The starting design is a 63-residue minibinder against a class IV aminotransferase from Calidithermus, and it sits with one strand paired to a target strand. All structures and outcomes here are computational predictions, and nothing has been measured in an assay.

The target, possibly a single domain of the enzyme: MTRINGEPVGTPLPESLWHGFFVFTTLRLEAGEPLWLPEHLERLRRHARALGIAFPGFGALEREVEHYRRSRAGLLLRLAVAPEGYASSAPKPG

The starting binder: MEELSLEEYKALLEAVEKAIDKGYDYAAPDPYEGEIYVAFRNEESGEKLRELLKKKIKEKENQ

The predicted pose of the binder on its target:
Amino acid sequence: MTRINGEPVGTPLPESLWHGFFVFTTLRLEAGEPLWLPEHLERLRRHARALGIAFPGFGALEREVEHYRRSRAGLLLRLAVAPEGYASSAPKPG
Amino acid sequence: MEELSLEEYKALLEAVEKAIDKGYDYAAPDPYEGEIYVAFRNEESGEKLRELLKKKIKEKENQ
């Protein structure tokens, strides 16, 4: 499942059309609990800003994590930040 | 200013150069426990990232 700029997508067009480089992180959700979330977001922010990529803010990314947290399934969640926007994706549970 | 340290920039540059040489489309610095990855769509964007990192390193070395 993939979401771009806070919206679910039927196809991965926006991310697949990103033209440059972008930063991403993968975090674990254990029983709906995002492990090391503050550390992941701070490092994502640091790297995005260091590479001249606009950071969408902690709130935006926390809302993405909250969306996946409600499933409470064990997941690896990918958060990506690019000049064109931000994305979240997780493999299909079980 | 909230920039990476000189060491972090150098580690990322090394990882990006290795990824470009091996034909990978992502790189991760490894002297740090962080799991931040940088992805690039093609050889051209990887080269652009490499040049940006070299510029950042030169700027930090001149401070």
């Amino acid at each position: 499942m993939t979401r771009i700029n806070g919206e679910p997508v039927g196809t991965p067009l926006p991310e697949s059309l990103w033209h440059g480089f972008f930063v991403f992180t993968t975090l674990r959700l254990e029983a709906g609990e995002p492990l090391w979330l503050p550390e992941h977001l701070e490092r994502l922010r640091r790297h995005a800003r260091a590479l001249g990529i606009a950071f969408p803010g902690f709130g935006a990314l926390e809302r993405e994590v909250e969306h996946y947290r409600r499933s409470r399934a064990g997941l690896l969640l990918r958060l990506a930040v690019a000049p064109e926007g931000y994305a979240s994706s997780a493999p299909k549970p079980g | 200013m909230e920039e990476l340290s000189l060491e972090e920039y150098k580690a990322l540059l090394e990882a990006v150069e290795k990824a470009i040489d091996k034909g990978y489309d992502y790189a991760a610095p490894d002297p740090y426990e962080g799991e931040i990855y940088v992805a690039f769509r093609n050889e051209e964007s990887g080269e652009k990232l490499r040049e940006l990192l070299k510029k950042k390193i030169k700027e930090k070395e001149n401070q």

Binder Tyr37 and Ala39 form backbone hydrogen bonds with target Phe24 and Phe22. Binder Leu4 and Ile36 rest on the target helix carrying Arg43, Arg46 and His47, while Leu49 and Leu52, on the binder's second helix, cover target Phe21 and Leu51. Each variant is made from the best design so far, which I'll call the template.

The predicted effect of E3Q/L4S is a large drop in target engagement. In the template, binder Glu3 only grazes target Arg46, but Leu4 lies against Arg46, His47 and Ala50. The variant has no reliable pose. Losing the leucine's nonpolar surface is a plausible cause, though the two mutations can't be separated.

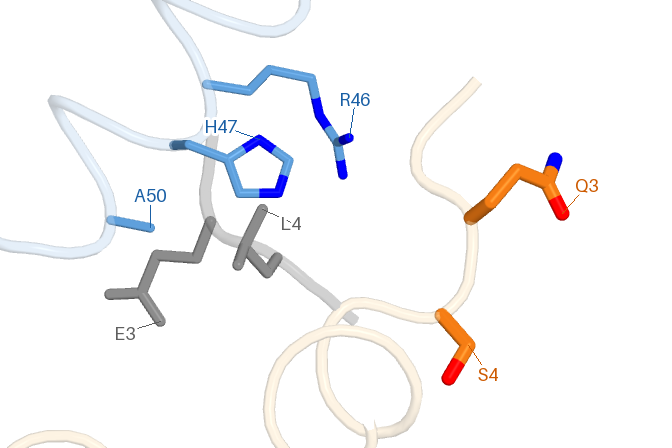
E3Q/L4S laid onto the template's pose, with old side chains gray, new ones orange, and target Arg46, His47 and Ala50 blue. In every panel, a dashed line is a polar contact in that particular model; a bond that most other predictions lack is treated as absent in the text.

With Y32E in place, modelled engagement is worse than the template's. The binder's loop tyrosine leans on target Arg43, whereas glutamate finds no lasting partner despite its complementary charge. Binder Leu4 and Tyr9 also lose target His47 and Ala50, respectively, although Val38 gains Phe21.

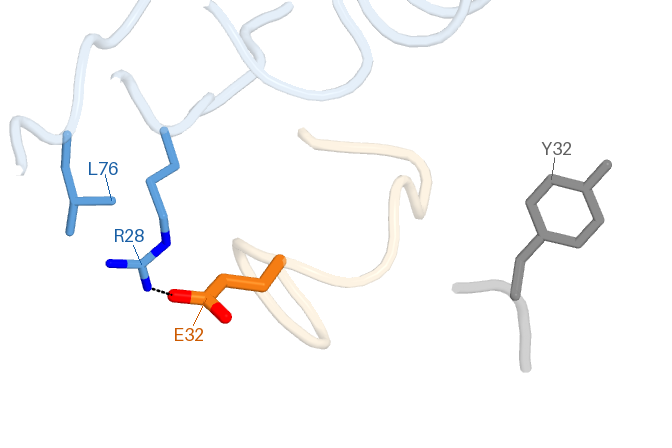
Y32E, with the old binder laid onto the new pose, and target Arg28 and Leu76.

Following L4E, the complex shows impaired predicted binding. The binder can no longer be placed with confidence, even though target Arg46 might have offered a salt bridge. As with serine, the likely problem is a polar side chain where leucine packed against the target helix.

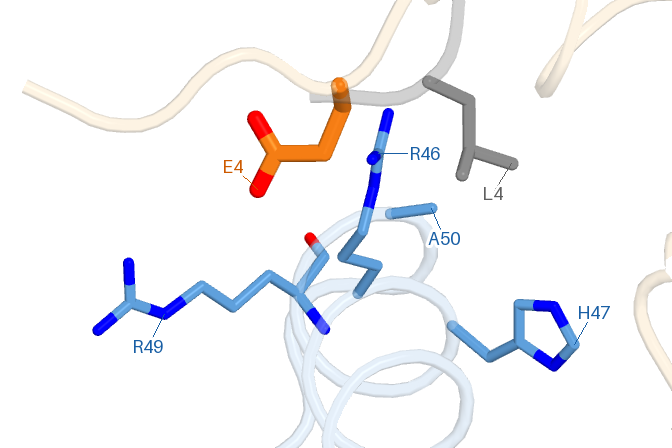
L4E beside target Arg46, His47, Arg49 and Ala50.

For F40W, computed binding moves neither up nor down, so the template stays. Either ring in this binder loop sits against target Phe21, and the larger one picks up no new partner.

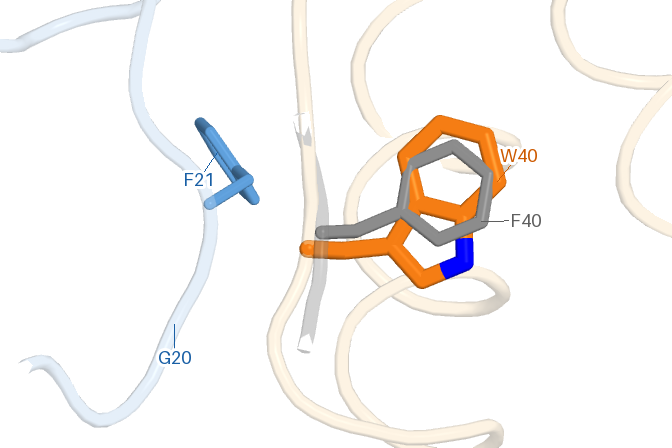
F40W beside target Gly20 and Phe21.

Relative to the template, L49F makes the predicted interaction far weaker. Binder Leu49 fits against target Phe21 and Leu51, and phenylalanine leaves the pose uncertain. Both are hydrophobic, so I suspect the rigid ring is the wrong size or shape.

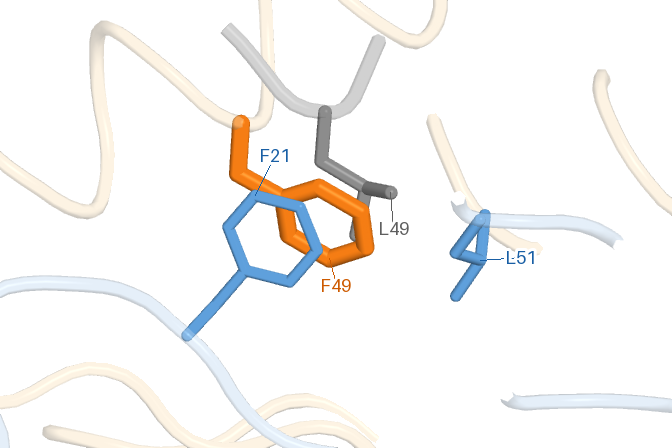
L49F with target Phe21 and Leu51.

E2K reduces expected target engagement. Glu2, near the binder's N-terminus, forms a salt bridge with target Arg45, and the variant has no dependable pose. Lysine would bring positive charge to an arginine-rich helix, which probably repels it.

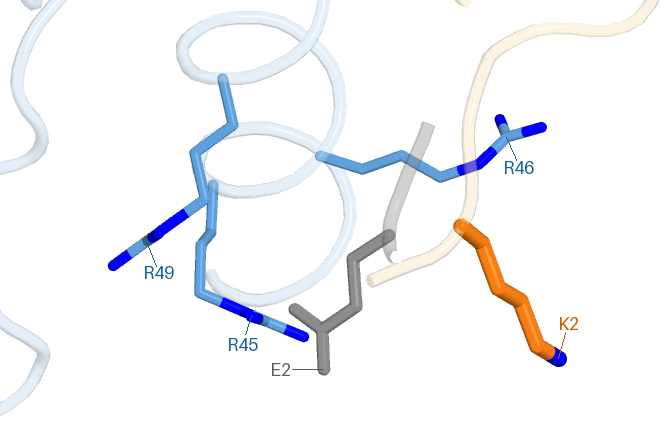
E2K near target Arg45, Arg46 and Arg49.

With F40K, the target is predicted to be engaged far worse. The binder gives up the ring that rested on target Phe21, and no clear binding arrangement emerges. Since tryptophan is tolerated, this position seems to need a broad nonpolar face, which a flexible, charged lysine lacks.

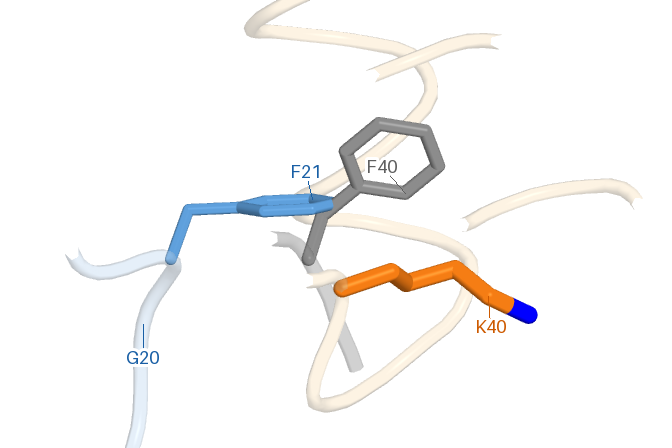
F40K next to target Gly20 and Phe21.

After A39T, modelled binding is impaired. Threonine keeps the binder strand's hydrogen bond to target Phe22 and its packing with Phe22 and Phe24. Elsewhere, binder Leu4 loses target Arg46, and Tyr9 gains a hydrogen bond to the backbone of Ala50. The extra bulk may shift the binder, but the local contacts don't explain the drop.

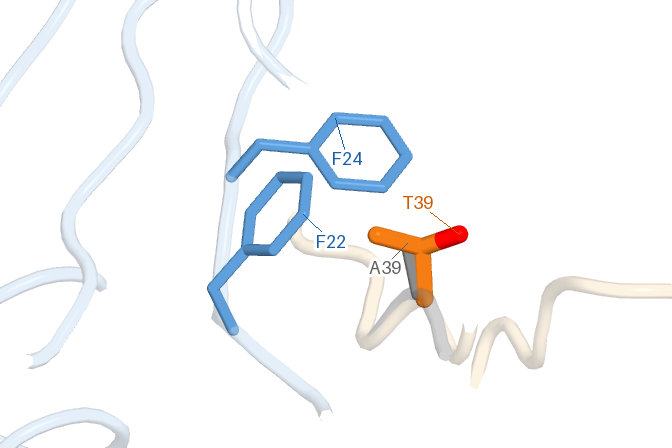
A39T with target Phe22 and Phe24.

For E33P/G34M, the direction of predicted binding is upward, and this variant becomes the template. Binder Gly34 had no stable contact, while methionine reaches target Trp36, Glu39 and His40 and hydrogen-bonds through its backbone to Arg43. Binder Pro33 gives up the glutamate's faint touch on Arg43, and Arg41 gains target Phe22. The long, flexible methionine appears to fill unused surface, though proline could also help by shaping the loop.

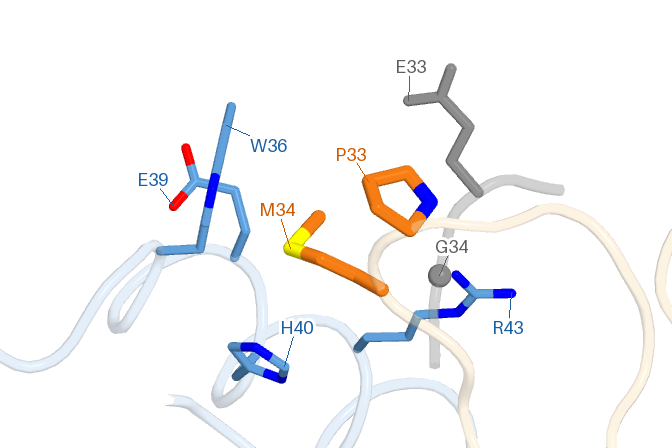
E33P/G34M with target Trp36, Glu39, His40 and Arg43.

Against this new template, Y26A/R41K makes the computed interaction much weaker. Binder Tyr26 only brushed target Phe24, and alanine holds no contact. Binder Arg41 lay on target Phe22, near the like charge of Arg78, while lysine moves to His19 and forms a backbone hydrogen bond with Gly20. Binder Phe40 also gains packing on target Phe21. These contacts don't account for so large a loss.

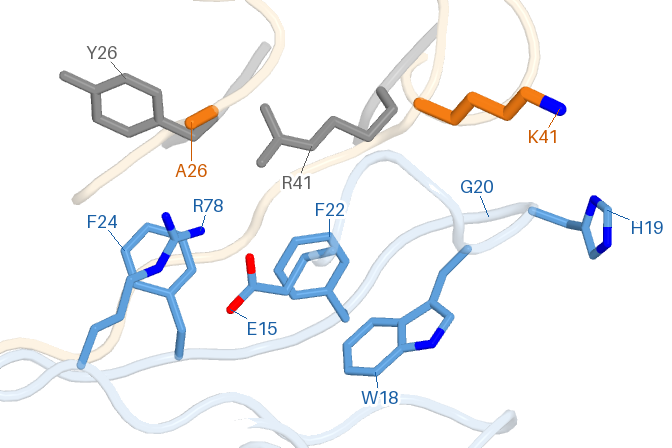
Y26A/R41K with target residues including His19, Gly20, Phe22, Phe24 and Arg78.

The effect of E35P/F40W is improved predicted engagement, and both mutations are carried forward. Binder Pro35 keeps the backbone hydrogen bond to target Thr25, and Trp40 settles on Phe21, which Phe40 only skimmed in this template. Binder Arg41 gains target His19 and a backbone bond to Gly20 and is no longer near Arg78, while Val38 loses Leu51. F40W alone was neutral earlier, so loop stiffening by proline may matter, but that comparison used a different template.

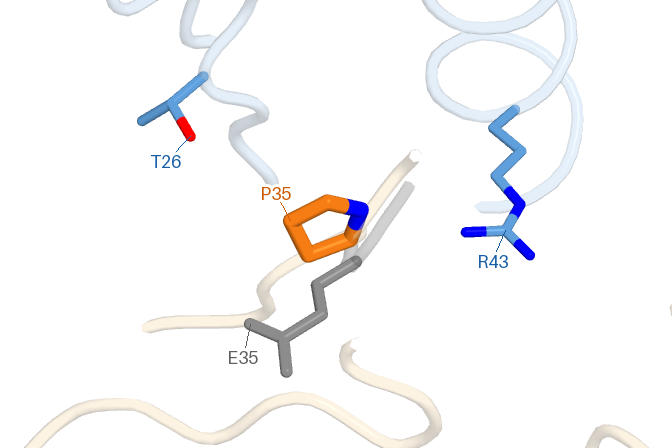
E35P beside target Thr26 and Arg43.

With R41P in place, the modelled target engagement is better, and the template is updated. Binder Arg41 touched target His19 and shared a backbone hydrogen bond with Gly20. Proline drops that bond but nestles along Trp18, His19 and Gly20, and binder Pro35 gains target His40. A compact, rigid ring apparently suits this target loop better than a long charged chain.

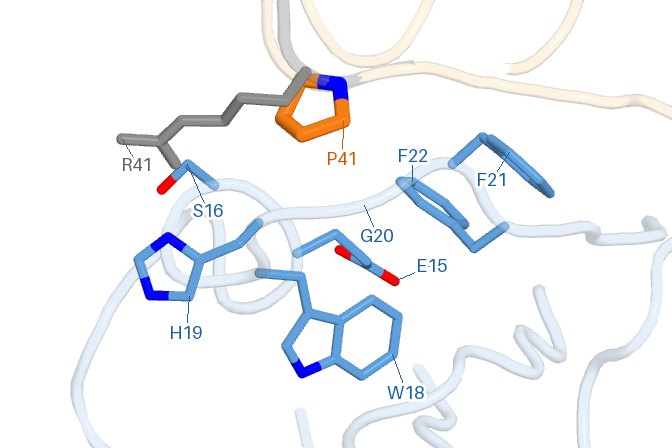
R41P along the target stretch that includes Trp18, His19 and Gly20.

Following S45E, predicted binding is essentially unchanged, and the mutation isn't kept. Serine and glutamate both meet target Gly20 from the binder's second helix. Binder Tyr32 loses a backbone hydrogen bond to target Arg43 at no evident cost.

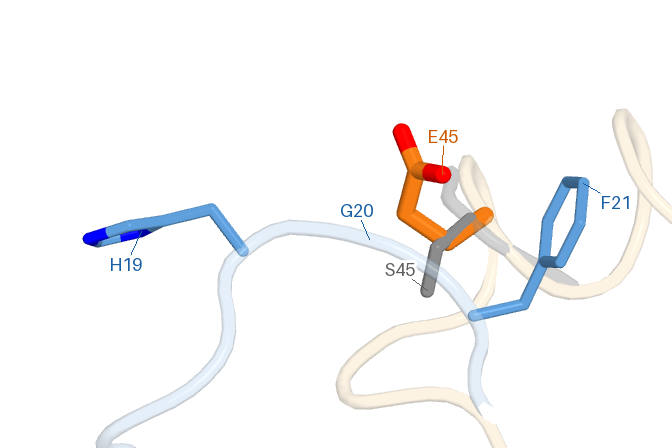
S45E near target His19, Gly20 and Phe21.

M34G/P41L sends computed binding sharply downward. Binder Gly34 loses the methionine's hold on target Trp36, Glu39 and His40 and hardly reaches Arg43. Binder Asp30 and Tyr32 lose their backbone bonds to Arg43 too, while Pro35 gains one and leaves His40. Binder Leu41 still covers target Trp18 and His19, adding Glu15 and a backbone bond to Gly20. That points toward position 34, without isolating it.

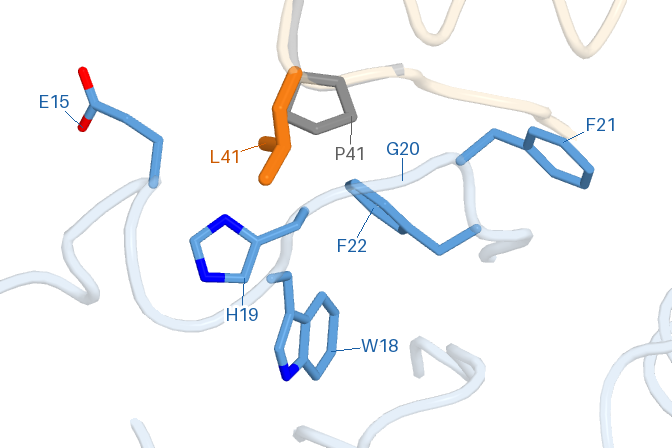
P41L with target residues including Glu15, Trp18, His19 and Gly20.

Compared with the template, D30S/A39D makes the expected interaction far weaker. Binder Asp39 keeps the strand contacts but puts a charge against target Phe22 and Phe24, where shedding water is probably costly. Binder Ser30 lacks the aspartate's backbone bond to target Arg43, Tyr32 loses its own, and Pro35 leaves His40, although Val38 regains Leu51. Either mutation could be responsible.

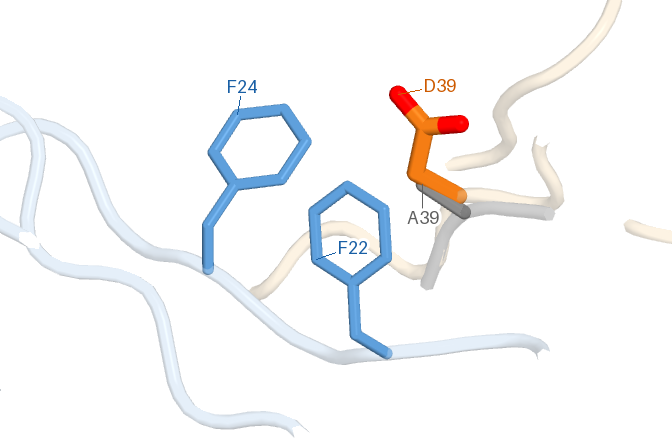
A39D against target Phe22 and Phe24.

P35Y leaves predicted engagement comparable to the template's, and proline stays. Binder Pro35 bonded to target Thr25 and touched His40, whereas tyrosine just grazes Thr25. The binder's backbone bonds from Glu3 to target Arg46, and from Asp30 and Tyr32 to Arg43, also go. Perhaps in compensation, binder Asn42 bonds to the backbone of target His19 and Lys48 meets Phe21.

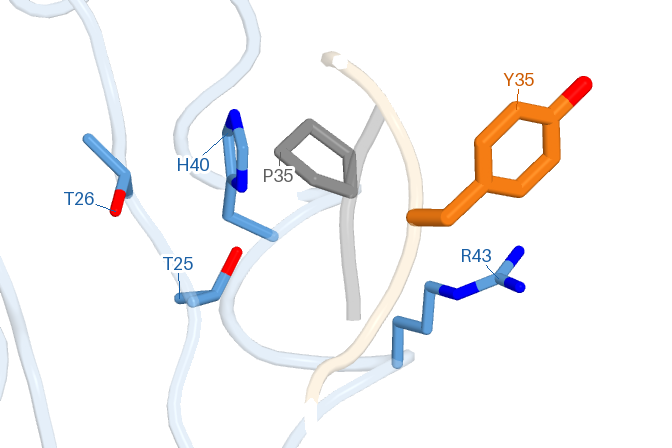
P35Y with target Thr25, Thr26, His40 and Arg43.

With L12G/I36N, the target is engaged far worse in the prediction, and the pose becomes unreliable. Binder Ile36 lay against target Arg43, Leu44 and His47, packing that polar asparagine is unlikely to replace. Binder Leu12 had only marginal contact with target His47 and Leu51, but glycine could destabilize the binder's first helix, so both may contribute.

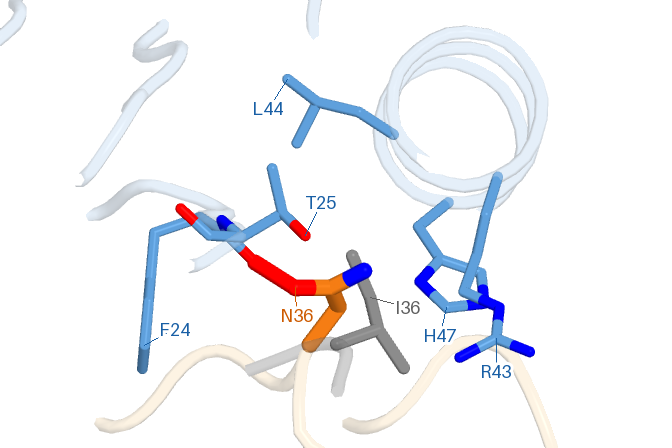
I36N among target Phe24, Thr25, Arg43, Leu44 and His47.

The best design overall carries E33P/G34M/E35P/F40W/R41P. It has a confidently modelled interface and is predicted to bind far better than the start.

Its sequence: MEELSLEEYKALLEAVEKAIDKGYDYAAPDPYPMPIYVAWPNEESGEKLRELLKKKIKEKENQ

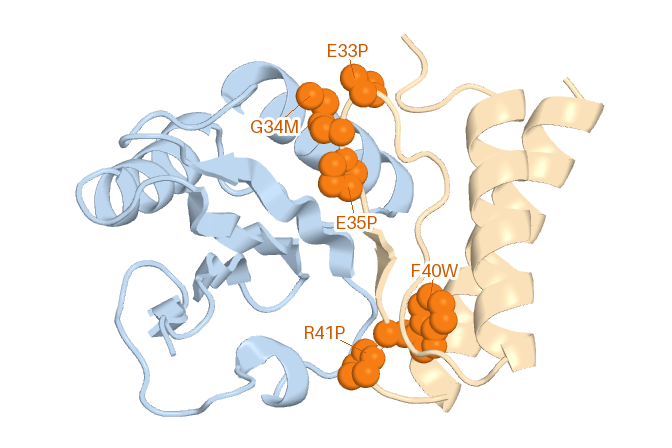
The final complex, with the target pale blue, the binder pale orange and side chains that differ from the start as orange spheres.

For this target, the predictions favor a paired strand surrounded by well-fitted nonpolar side chains. Binder Tyr37 and Ala39 provide the pairing, and alanine is preferred over threonine against target Phe22 and Phe24. The target helix is best covered by binder Leu4 and, judging from paired mutations, Met34 and Ile36. Target Phe21 favors an aromatic ring at binder position 40 and leucine at 49, with Leu52 alongside. Proline is favored at 41, while 35 and 45 allow some variation.

Charge depends on placement. The models favor glutamate over lysine at binder position 2 and retain the salt bridge from Glu8 to target Arg46, yet acids fare worse when they replace the packing residues at 4 or 32. They also argue against lysine at 40, phenylalanine at 49 and, less certainly, aspartate at 39 or a polar side chain at 36.